# Side-chain chemistry at a nanobody interface with ApaG

The site considered here, on the Co2+/Mg2+ efflux protein ApaG of a Marinimicrobia bacterium, poses a problem of mixed chemistry. Its strands and loops place aromatic and aliphatic side chains among charged ones, so a binder must cover nonpolar surface while accommodating the polar groups beside it. All structures and binding effects described here are inferred by computation, not observed in experiments.

Target sequence: MKNNVIITVKSKYLADKSLPQKSYFLFSYKVNILNKRADSVRLISRYWNIIDGDGNNEDIYGPGVVGQQPWIKKNERFEYTSYCPLKTPIGKMGGAFQMTKDEIEFFDVPILHFELAANQELN

Starting nanobody: DVQLVESGGGLVQPGGSLRLSCAASGRTLDTYSFGWFRQAPGKEREFVVAILMGGVTRDAVSLEGRFTISRDNAKNTVYLQINSLRPEDTAVYYCASTDGLHFERLEEPEYYDYWGQGTLVTVSS

Backbone model:
Amino acid sequence: MKNNVIITVKSKYLADKSLPQKSYFLFSYKVNILNKRADSVRLISRYWNIIDGDGNNEDIYGPGVVGQQPWIKKNERFEYTSYCPLKTPIGKMGGAFQMTKDEIEFFDVPILHFELAANQELN
Amino acid sequence: DVQLVESGGGLVQPGGSLRLSCAASGRTLDTYSFGWFRQAPGKEREFVVAILMGGVTRDAVSLEGRFTISRDNAKNTVYLQINSLRPEDTAVYYCASTDGLHFERLEEPEYYDYWGQGTLVTVSS
């Protein structure tokens, strides 16, 4: 498939910032956006779908990412880190970025769901 | 319920520094996220900086890292350190709190349930 905007995400469990006894499991996720189009694109808004280990579902919409709406030039990368709390030690996250090349026509770039998982202990 | 009282505002000179305090009561500080907002006369409240439950911080990009949030759970207090003060930093500064946990929503005033009454910072011109 010729997807000319490539999104990759790496997630990490933040044990030192989590409180498992209070059902608070914090993950970081680092998003890398590579523009392989011939033109520049601007990230306008984000959508995230978050599903925890109990099946609870949450949708988050908003302008930009981490307070920014970057223009990304041909073959340029834009990278940022954000954070996701879960009430369970495992869950998943996915969504889409809305982008534009001309601020007139807009298109979505999907982000396939990726896993959020805390380390398991064997007893 | 959470109650918030800001203090530490006053008149400062450009280039100076100031530390604001937000005393929280009603619940333990470590179960809430906190934010600092500011409002100049005739303008909308503007996001400054926030700290998530668990200690991750988020700051407004436009403020160029001059504003730092911290928390002291033993004193049930959240702080705002303001460095390199400029005349445009003149505003009423508000502390706010939420039991919400989403980093992605910390810049939204609507996400916060409890607000202090504010403390005025005036930077001489």

Residues are numbered sequentially along each chain, without an antibody numbering scheme. At the outset, the nanobody's CDR3 lies against the target's strands, CDR2 reaches both strands and loops, and CDR1 meets a loop. Each variant is made from the best design so far and compared with it, and all substitutions are in the binder.

## CDR3 and CDR2 against the strands

With Val56Ala + Phe103Trp + Glu104Ser + Glu107Leu, predicted affinity falls sharply. The variant cannot be placed reliably on the target. In the starting design, binder Glu104 forms a salt bridge with target Arg46 and hydrogen bonds with target Tyr29 and Ser82, while binder Val56 and Phe103 both rest against target Tyr83. Serine lacks glutamate's charge and reach, a plausible cost, but the other substitutions may contribute.

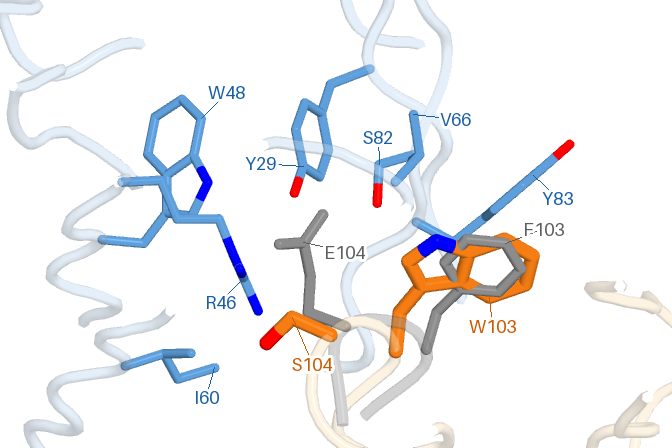
Glu104Ser and Phe103Trp, laid onto the earlier pose near target Tyr29, Arg46, Ser82 and Tyr83, with old side chains gray, new ones orange and target residues blue. Only one of the repeated predictions is pictured each time, with dashes for its possible hydrogen bonds; the description keeps to bonds found in a majority of the models.

His102Gly is expected to reduce affinity. This CDR3 histidine hydrogen-bonds to target Glu58 and lies against target Ile60 and Pro85, whereas glycine keeps no lasting contact. Removing the side chain probably sacrifices both a polar partner for the acid and cover for its nonpolar neighbours.

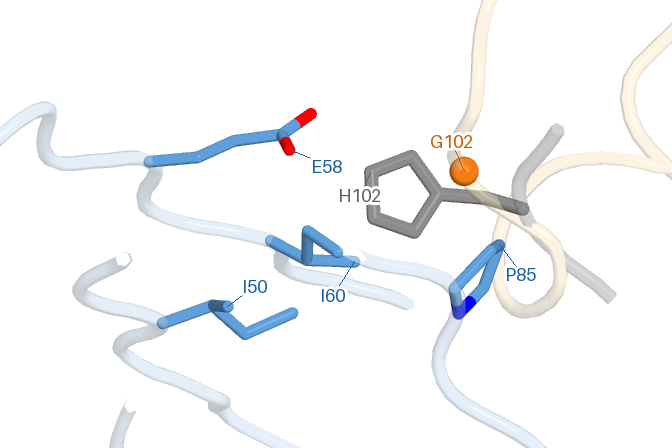
His102Gly beside target Ile50, Glu58, Ile60 and Pro85.

The modelled interface deteriorates greatly under Leu52Phe + Met53Leu + Leu101Glu + Phe103His. The nanobody shifts: in CDR2, residue 52 moves from target Leu26 to Tyr83, and residue 53 loses target Leu19 and its backbone hydrogen bond to target Tyr24. In CDR3, Glu101 trades target Tyr24 and Pro85 for a salt bridge with Lys87, and His103 leaves target Ser82 and Tyr83 for Pro85. The new ion pairs, including binder Glu108 with target Arg46, apparently do not compensate.

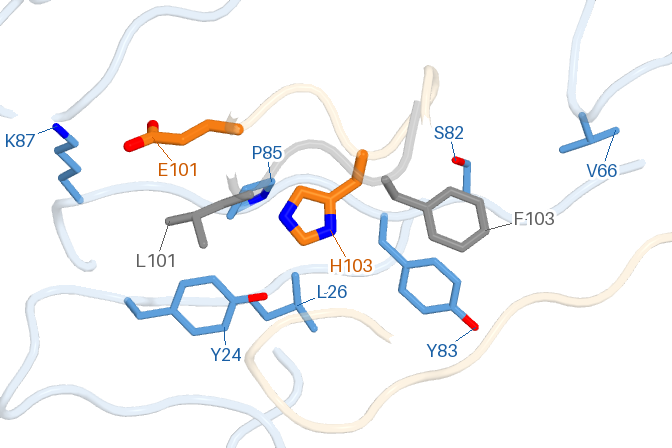
Phe103His and Leu101Glu among target Tyr24, Ser82, Tyr83, Pro85 and Lys87.

Arg58Gln lowers predicted affinity. The binder's CDR2 arginine only grazes target Val66 and Gly67, and the shorter, neutral glutamine still brushes Val66. So small a difference in contacts does not explain the loss.

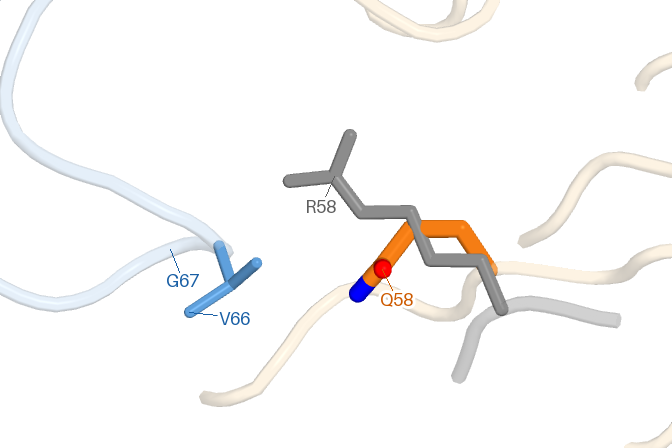
Arg58Gln near target Val66 and Gly67.

## The rim of the site and the Tyr24 loop

Asp30Gly + Gly54Thr + Val56Thr + Leu101Phe is expected to reduce affinity severely, and yields no dependable binding geometry. Beforehand, binder Asp30 and Gly54 skim the target loop carrying Lys17, Lys22 and Tyr24, Val56 contacts target Lys17 and Tyr83, and Leu101 meets target Tyr24 and Pro85. Added bulk at 54 or 101, or a hydroxyl at 56, could disturb this fit, but the effects cannot be separated.

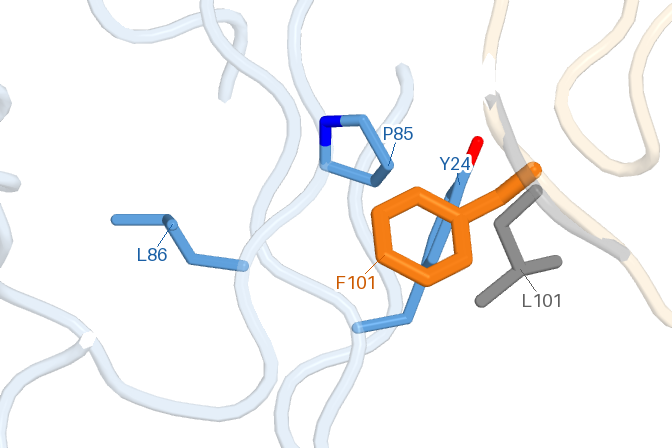
Leu101Phe, laid onto the earlier pose beside target Tyr24, Pro85 and Leu86.

A large fall in predicted affinity also follows Leu52Tyr + Val56Asn + Leu101Asn + Glu104Ser. Again the position of the nanobody is uncertain. Aliphatic side chains facing target Leu26, Tyr83 and Tyr24 become more polar, while the carboxylate paired with target Arg46 disappears. Glu104Ser has now appeared in two such variants, which makes it suspect without isolating it.

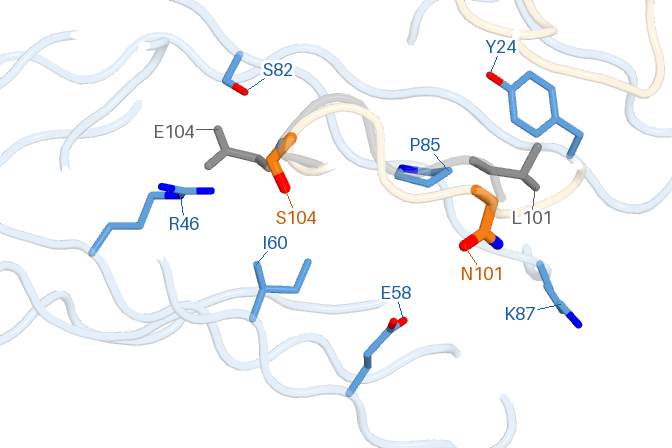
Glu104Ser and Leu101Asn, laid onto the earlier pose near target Tyr24, Arg46, Ser82 and Pro85.

Thr31Val makes the modelled interface deteriorate. The CDR1 threonine rests on target Lys22, but valine, similar in size and lacking the hydroxyl, holds no persistent contact. Binder Tyr32 and Leu101 pick up target Tyr24 and Lys87, respectively, while His102 loses target Pro85. A small polar residue may better suit this lysine-bearing loop, although the rearrangement elsewhere could also matter.

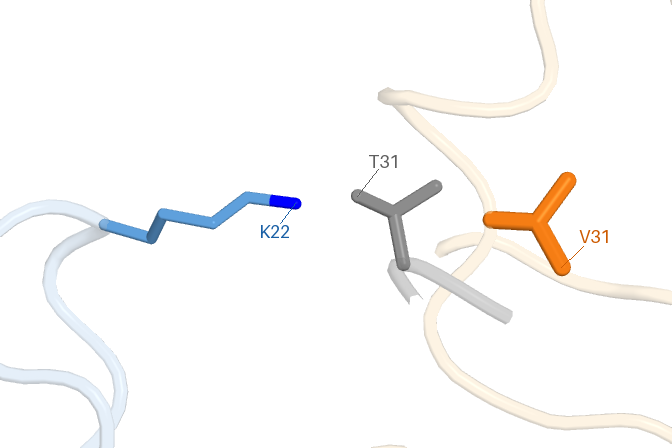
Thr31Val next to target Lys22.

## Around the target's Glu58 and Arg46

For His102Phe, predicted affinity falls. Phenylalanine retains the histidine's packing against target Glu58, Ile60 and Pro85 and adds Ile50, but cannot hydrogen-bond to Glu58. The broader contact probably fails to repay the cost of setting a nonpolar ring against a carboxylate.

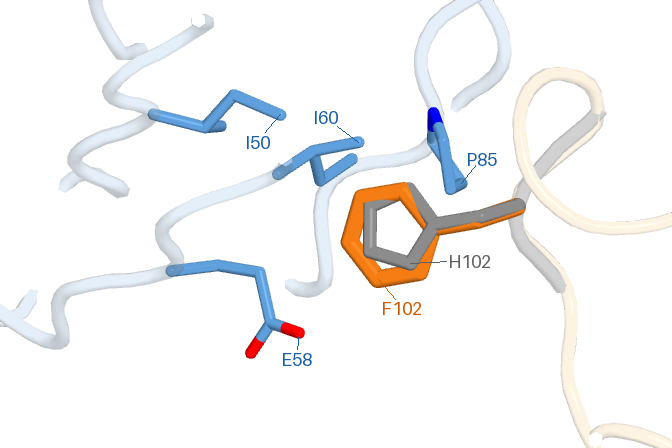
His102Phe against target Ile50, Glu58, Ile60 and Pro85.

The combination Thr31Val + Tyr32Asn + Glu104Asp + Glu107Lys is expected to reduce affinity greatly. No trustworthy complex emerges. Aspartate preserves the charge at binder position 104 but may be too short to reach target Tyr29, Arg46 and Ser82 together. Thr31Val is already unfavorable alone, however, and the variant also removes a CDR1 ring and reverses a charge near target Gly67, so length is only one candidate cause.

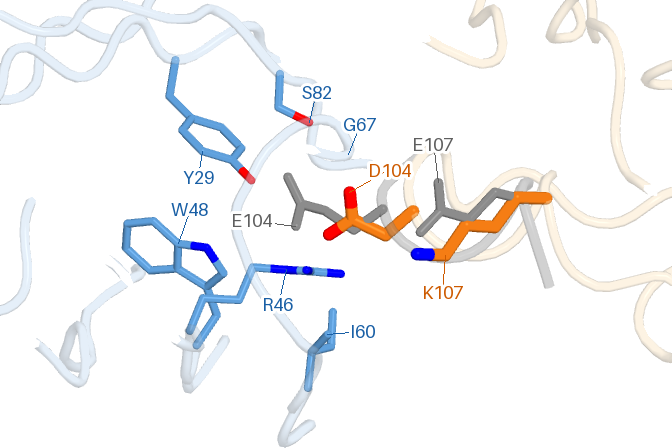
Glu104Asp and Glu107Lys with target Tyr29, Arg46, Gly67 and Ser82.

With His102Gln, the modelled interface improves. Glutamine keeps the hydrogen bond to target Glu58 and the contacts with Ile60 and Pro85, without pressing against the acid as histidine does. A flexible amide may serve this mixed surface more comfortably than a ring. Binder Glu104 also gains target Ile60, although Leu101 loses its packing on target Pro85 and binder Arg58 approaches the like-charged target Arg46. This variant becomes the best design so far.

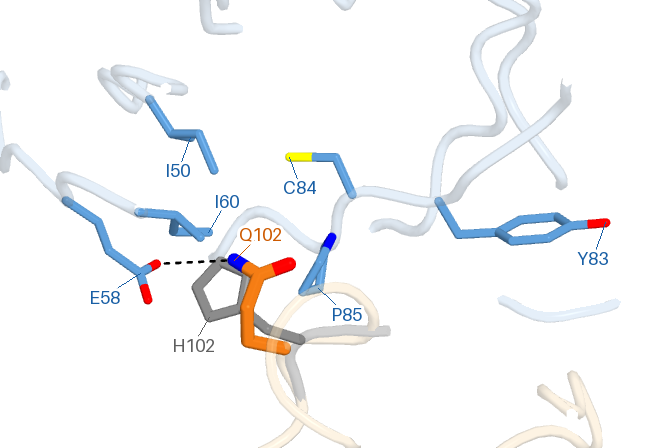
His102Gln with target Ile50, Glu58, Ile60 and Pro85.

Predicted affinity drops steeply with Val56Ile + Gln102Tyr + Phe103Pro + Glu108Ile. Binder positions 56 and 108 keep their partners. Tyr102, like phenylalanine there, spreads onto target Ile50 without hydrogen-bonding to Glu58, and Pro103 exchanges target Ser82 for Pro85 while retaining Tyr83. These CDR3 changes are plausible causes, though neither is isolated. Gains elsewhere, including a salt bridge from binder Asp30 to target Lys22, do not rescue the variant.

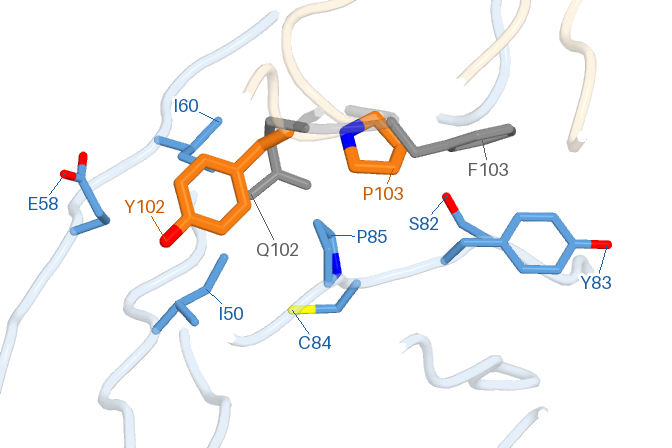
Gln102Tyr and Phe103Pro near target Glu58, Ile60, Ser82, Tyr83 and Pro85.

## The base of CDR3 and the Tyr83 surface

Thr98Ala is expected to enhance affinity. Neither residue makes sustained contact with the target, so the effect is presumably indirect, perhaps through how CDR3 sits. Binder Asp30 pairs with target Lys22, framework Val61 meets target Gly67, and Gln102 reaches target Ile50. Meanwhile Leu101 loses target Tyr24, and Gln102 gives up its hydrogen bond to target Glu58, which is therefore not indispensable. Ala98 joins Gln102 in the best design so far.

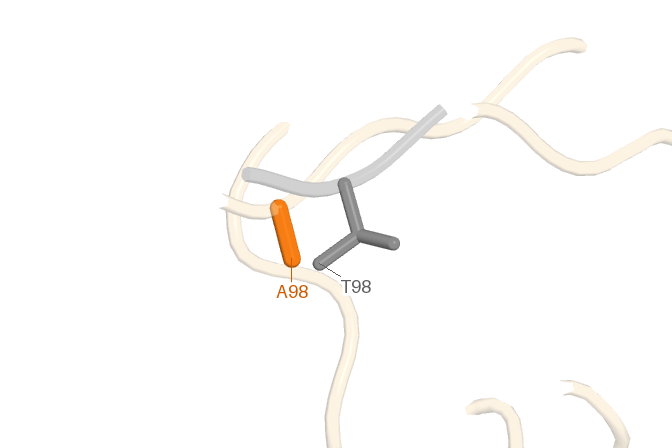
Thr98Ala, with no target residue close enough to be drawn.

Phe103Tyr leaves predicted affinity essentially unchanged. Both rings lie against target Ser82 and Tyr83, and the added hydroxyl finds no evident partner. Binder Thr31 and Val61 lose their contacts with target Lys22 and Gly67 at no apparent net cost. Phenylalanine is retained at this step.

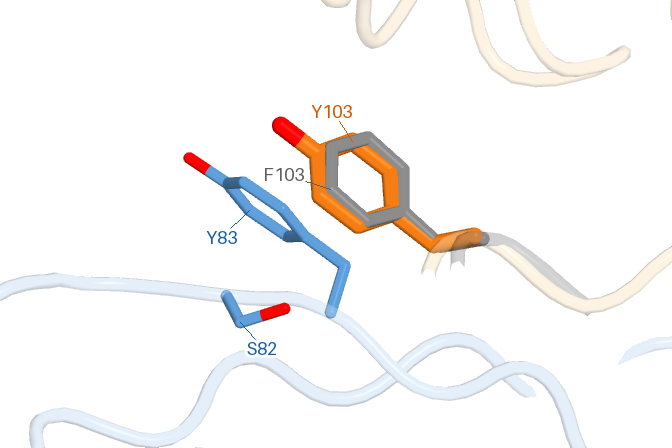
Phe103Tyr against target Ser82 and Tyr83.

Under Phe103Gln, the modelled interface deteriorates markedly. Glutamine still touches target Tyr83 but loses Ser82, and the return of the bond between binder Gln102 and target Glu58 does not make up for it. Because this substitution stands alone, it suggests that position 103 needs the broad, flat face that phenylalanine and tyrosine share.

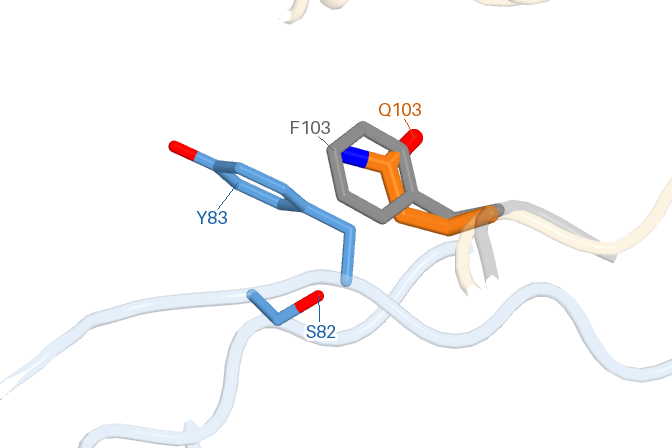
Phe103Gln beside target Ser82 and Tyr83.

## Across the three binding loops

Predicted affinity rises with Asp30Ser + Leu52Ile + Leu101Asn + Phe103Tyr. Binder Ile52 settles against target Leu26, which the leucine now only brushes, and Asn101 rests on target Tyr24, where Leu101 merely grazes Pro85. Tyr103 keeps target Ser82 and Tyr83, while Ser30 surrenders the salt bridge to target Lys22. Binder Gln102 regains its hydrogen bond to target Glu58 but loses Ile50 and a bond to the Pro85 backbone. Since Phe103Tyr is neutral alone, closer packing at 52 and 101 is a reasonable but unproven explanation. All four substitutions are carried forward, including Leu101Asn, previously seen in an unfavorable combination.

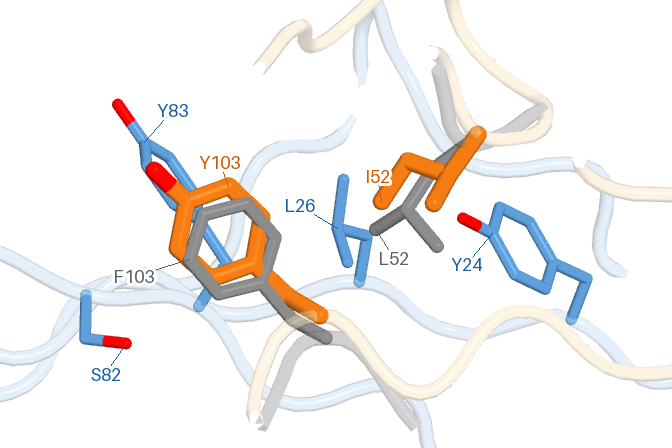
Phe103Tyr and Leu52Ile with target Tyr24, Leu26, Ser82 and Tyr83.

Ile52Phe + Gly54Ser + Val56Thr + Arg105Lys is expected to reduce affinity drastically, leaving the binding mode unresolved. The original side chains at 52, 56 and 105 contact target Leu26, Lys17 with Tyr83, and Ile60, respectively, and Gly54 skims target Lys17. Crowding or added polarity in CDR2 may be responsible: every variant with a ring at 52 or a polar residue at 56 fares poorly, though always alongside other changes.

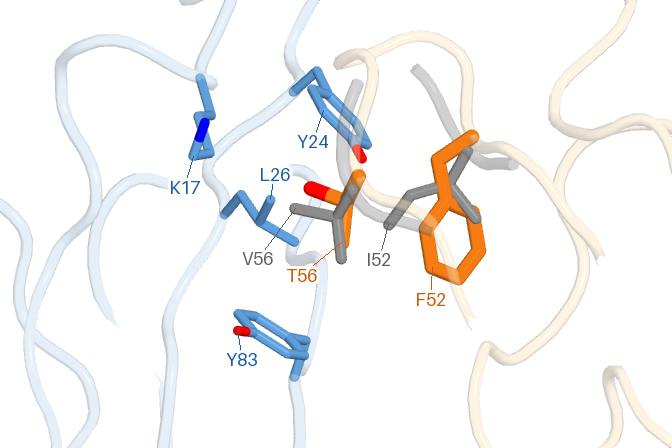
Val56Thr and Ile52Phe, laid onto the earlier pose near target Lys17, Tyr24, Leu26 and Tyr83.

## The resulting interface

The best design overall carries Asp30Ser + Leu52Ile + Thr98Ala + Leu101Asn + His102Gln + Phe103Tyr. Its interface is modelled with confidence, and its predicted affinity is far above that of the starting nanobody.

Final nanobody: DVQLVESGGGLVQPGGSLRLSCAASGRTLSTYSFGWFRQAPGKEREFVVAIIMGGVTRDAVSLEGRFTISRDNAKNTVYLQINSLRPEDTAVYYCASADGNQYERLEEPEYYDYWGQGTLVTVSS

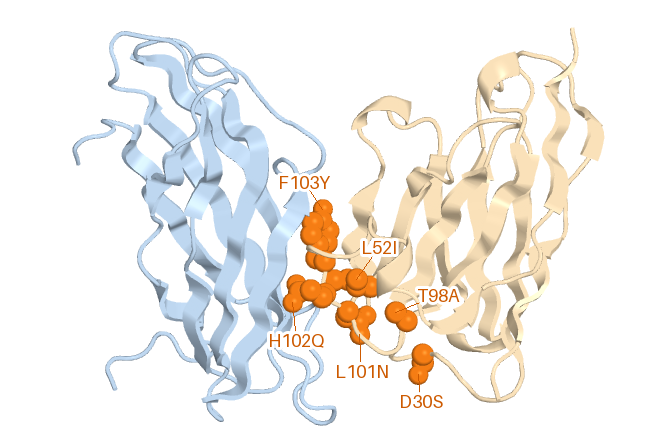
The final complex, with the target pale blue, the binder pale orange and side chains that differ from the start shown as orange spheres.

The predictions favor a CDR3 that matches each part of the target's strands. Binder position 102 prefers glutamine, polar enough for target Glu58 and long enough to cover Ile60 and Pro85. Position 103 calls for phenylalanine or tyrosine against target Ser82 and Tyr83. Glutamate at 104 engages target Tyr29, Arg46 and Ser82 and appears worth preserving, although it is never replaced alone. Behind these contacts, alanine is favored over threonine at 98.

Around this center, the favored design places a branched aliphatic residue at 52 against target Leu26, methionine at 53 against Leu19 and Tyr24, valine at 56 against Lys17 and Tyr83, and asparagine at 101 against Tyr24. These choices rest on combined substitutions, whereas single substitutions support keeping binder Thr31 and Arg58. The predictions argue against glycine or phenylalanine at 102, glutamine at 103 and, more tentatively, rings at 52, polar residues at 56 and shorter side chains at 104. Extra contacts or salt bridges are not in themselves expected to enhance affinity when they come at the expense of this fit.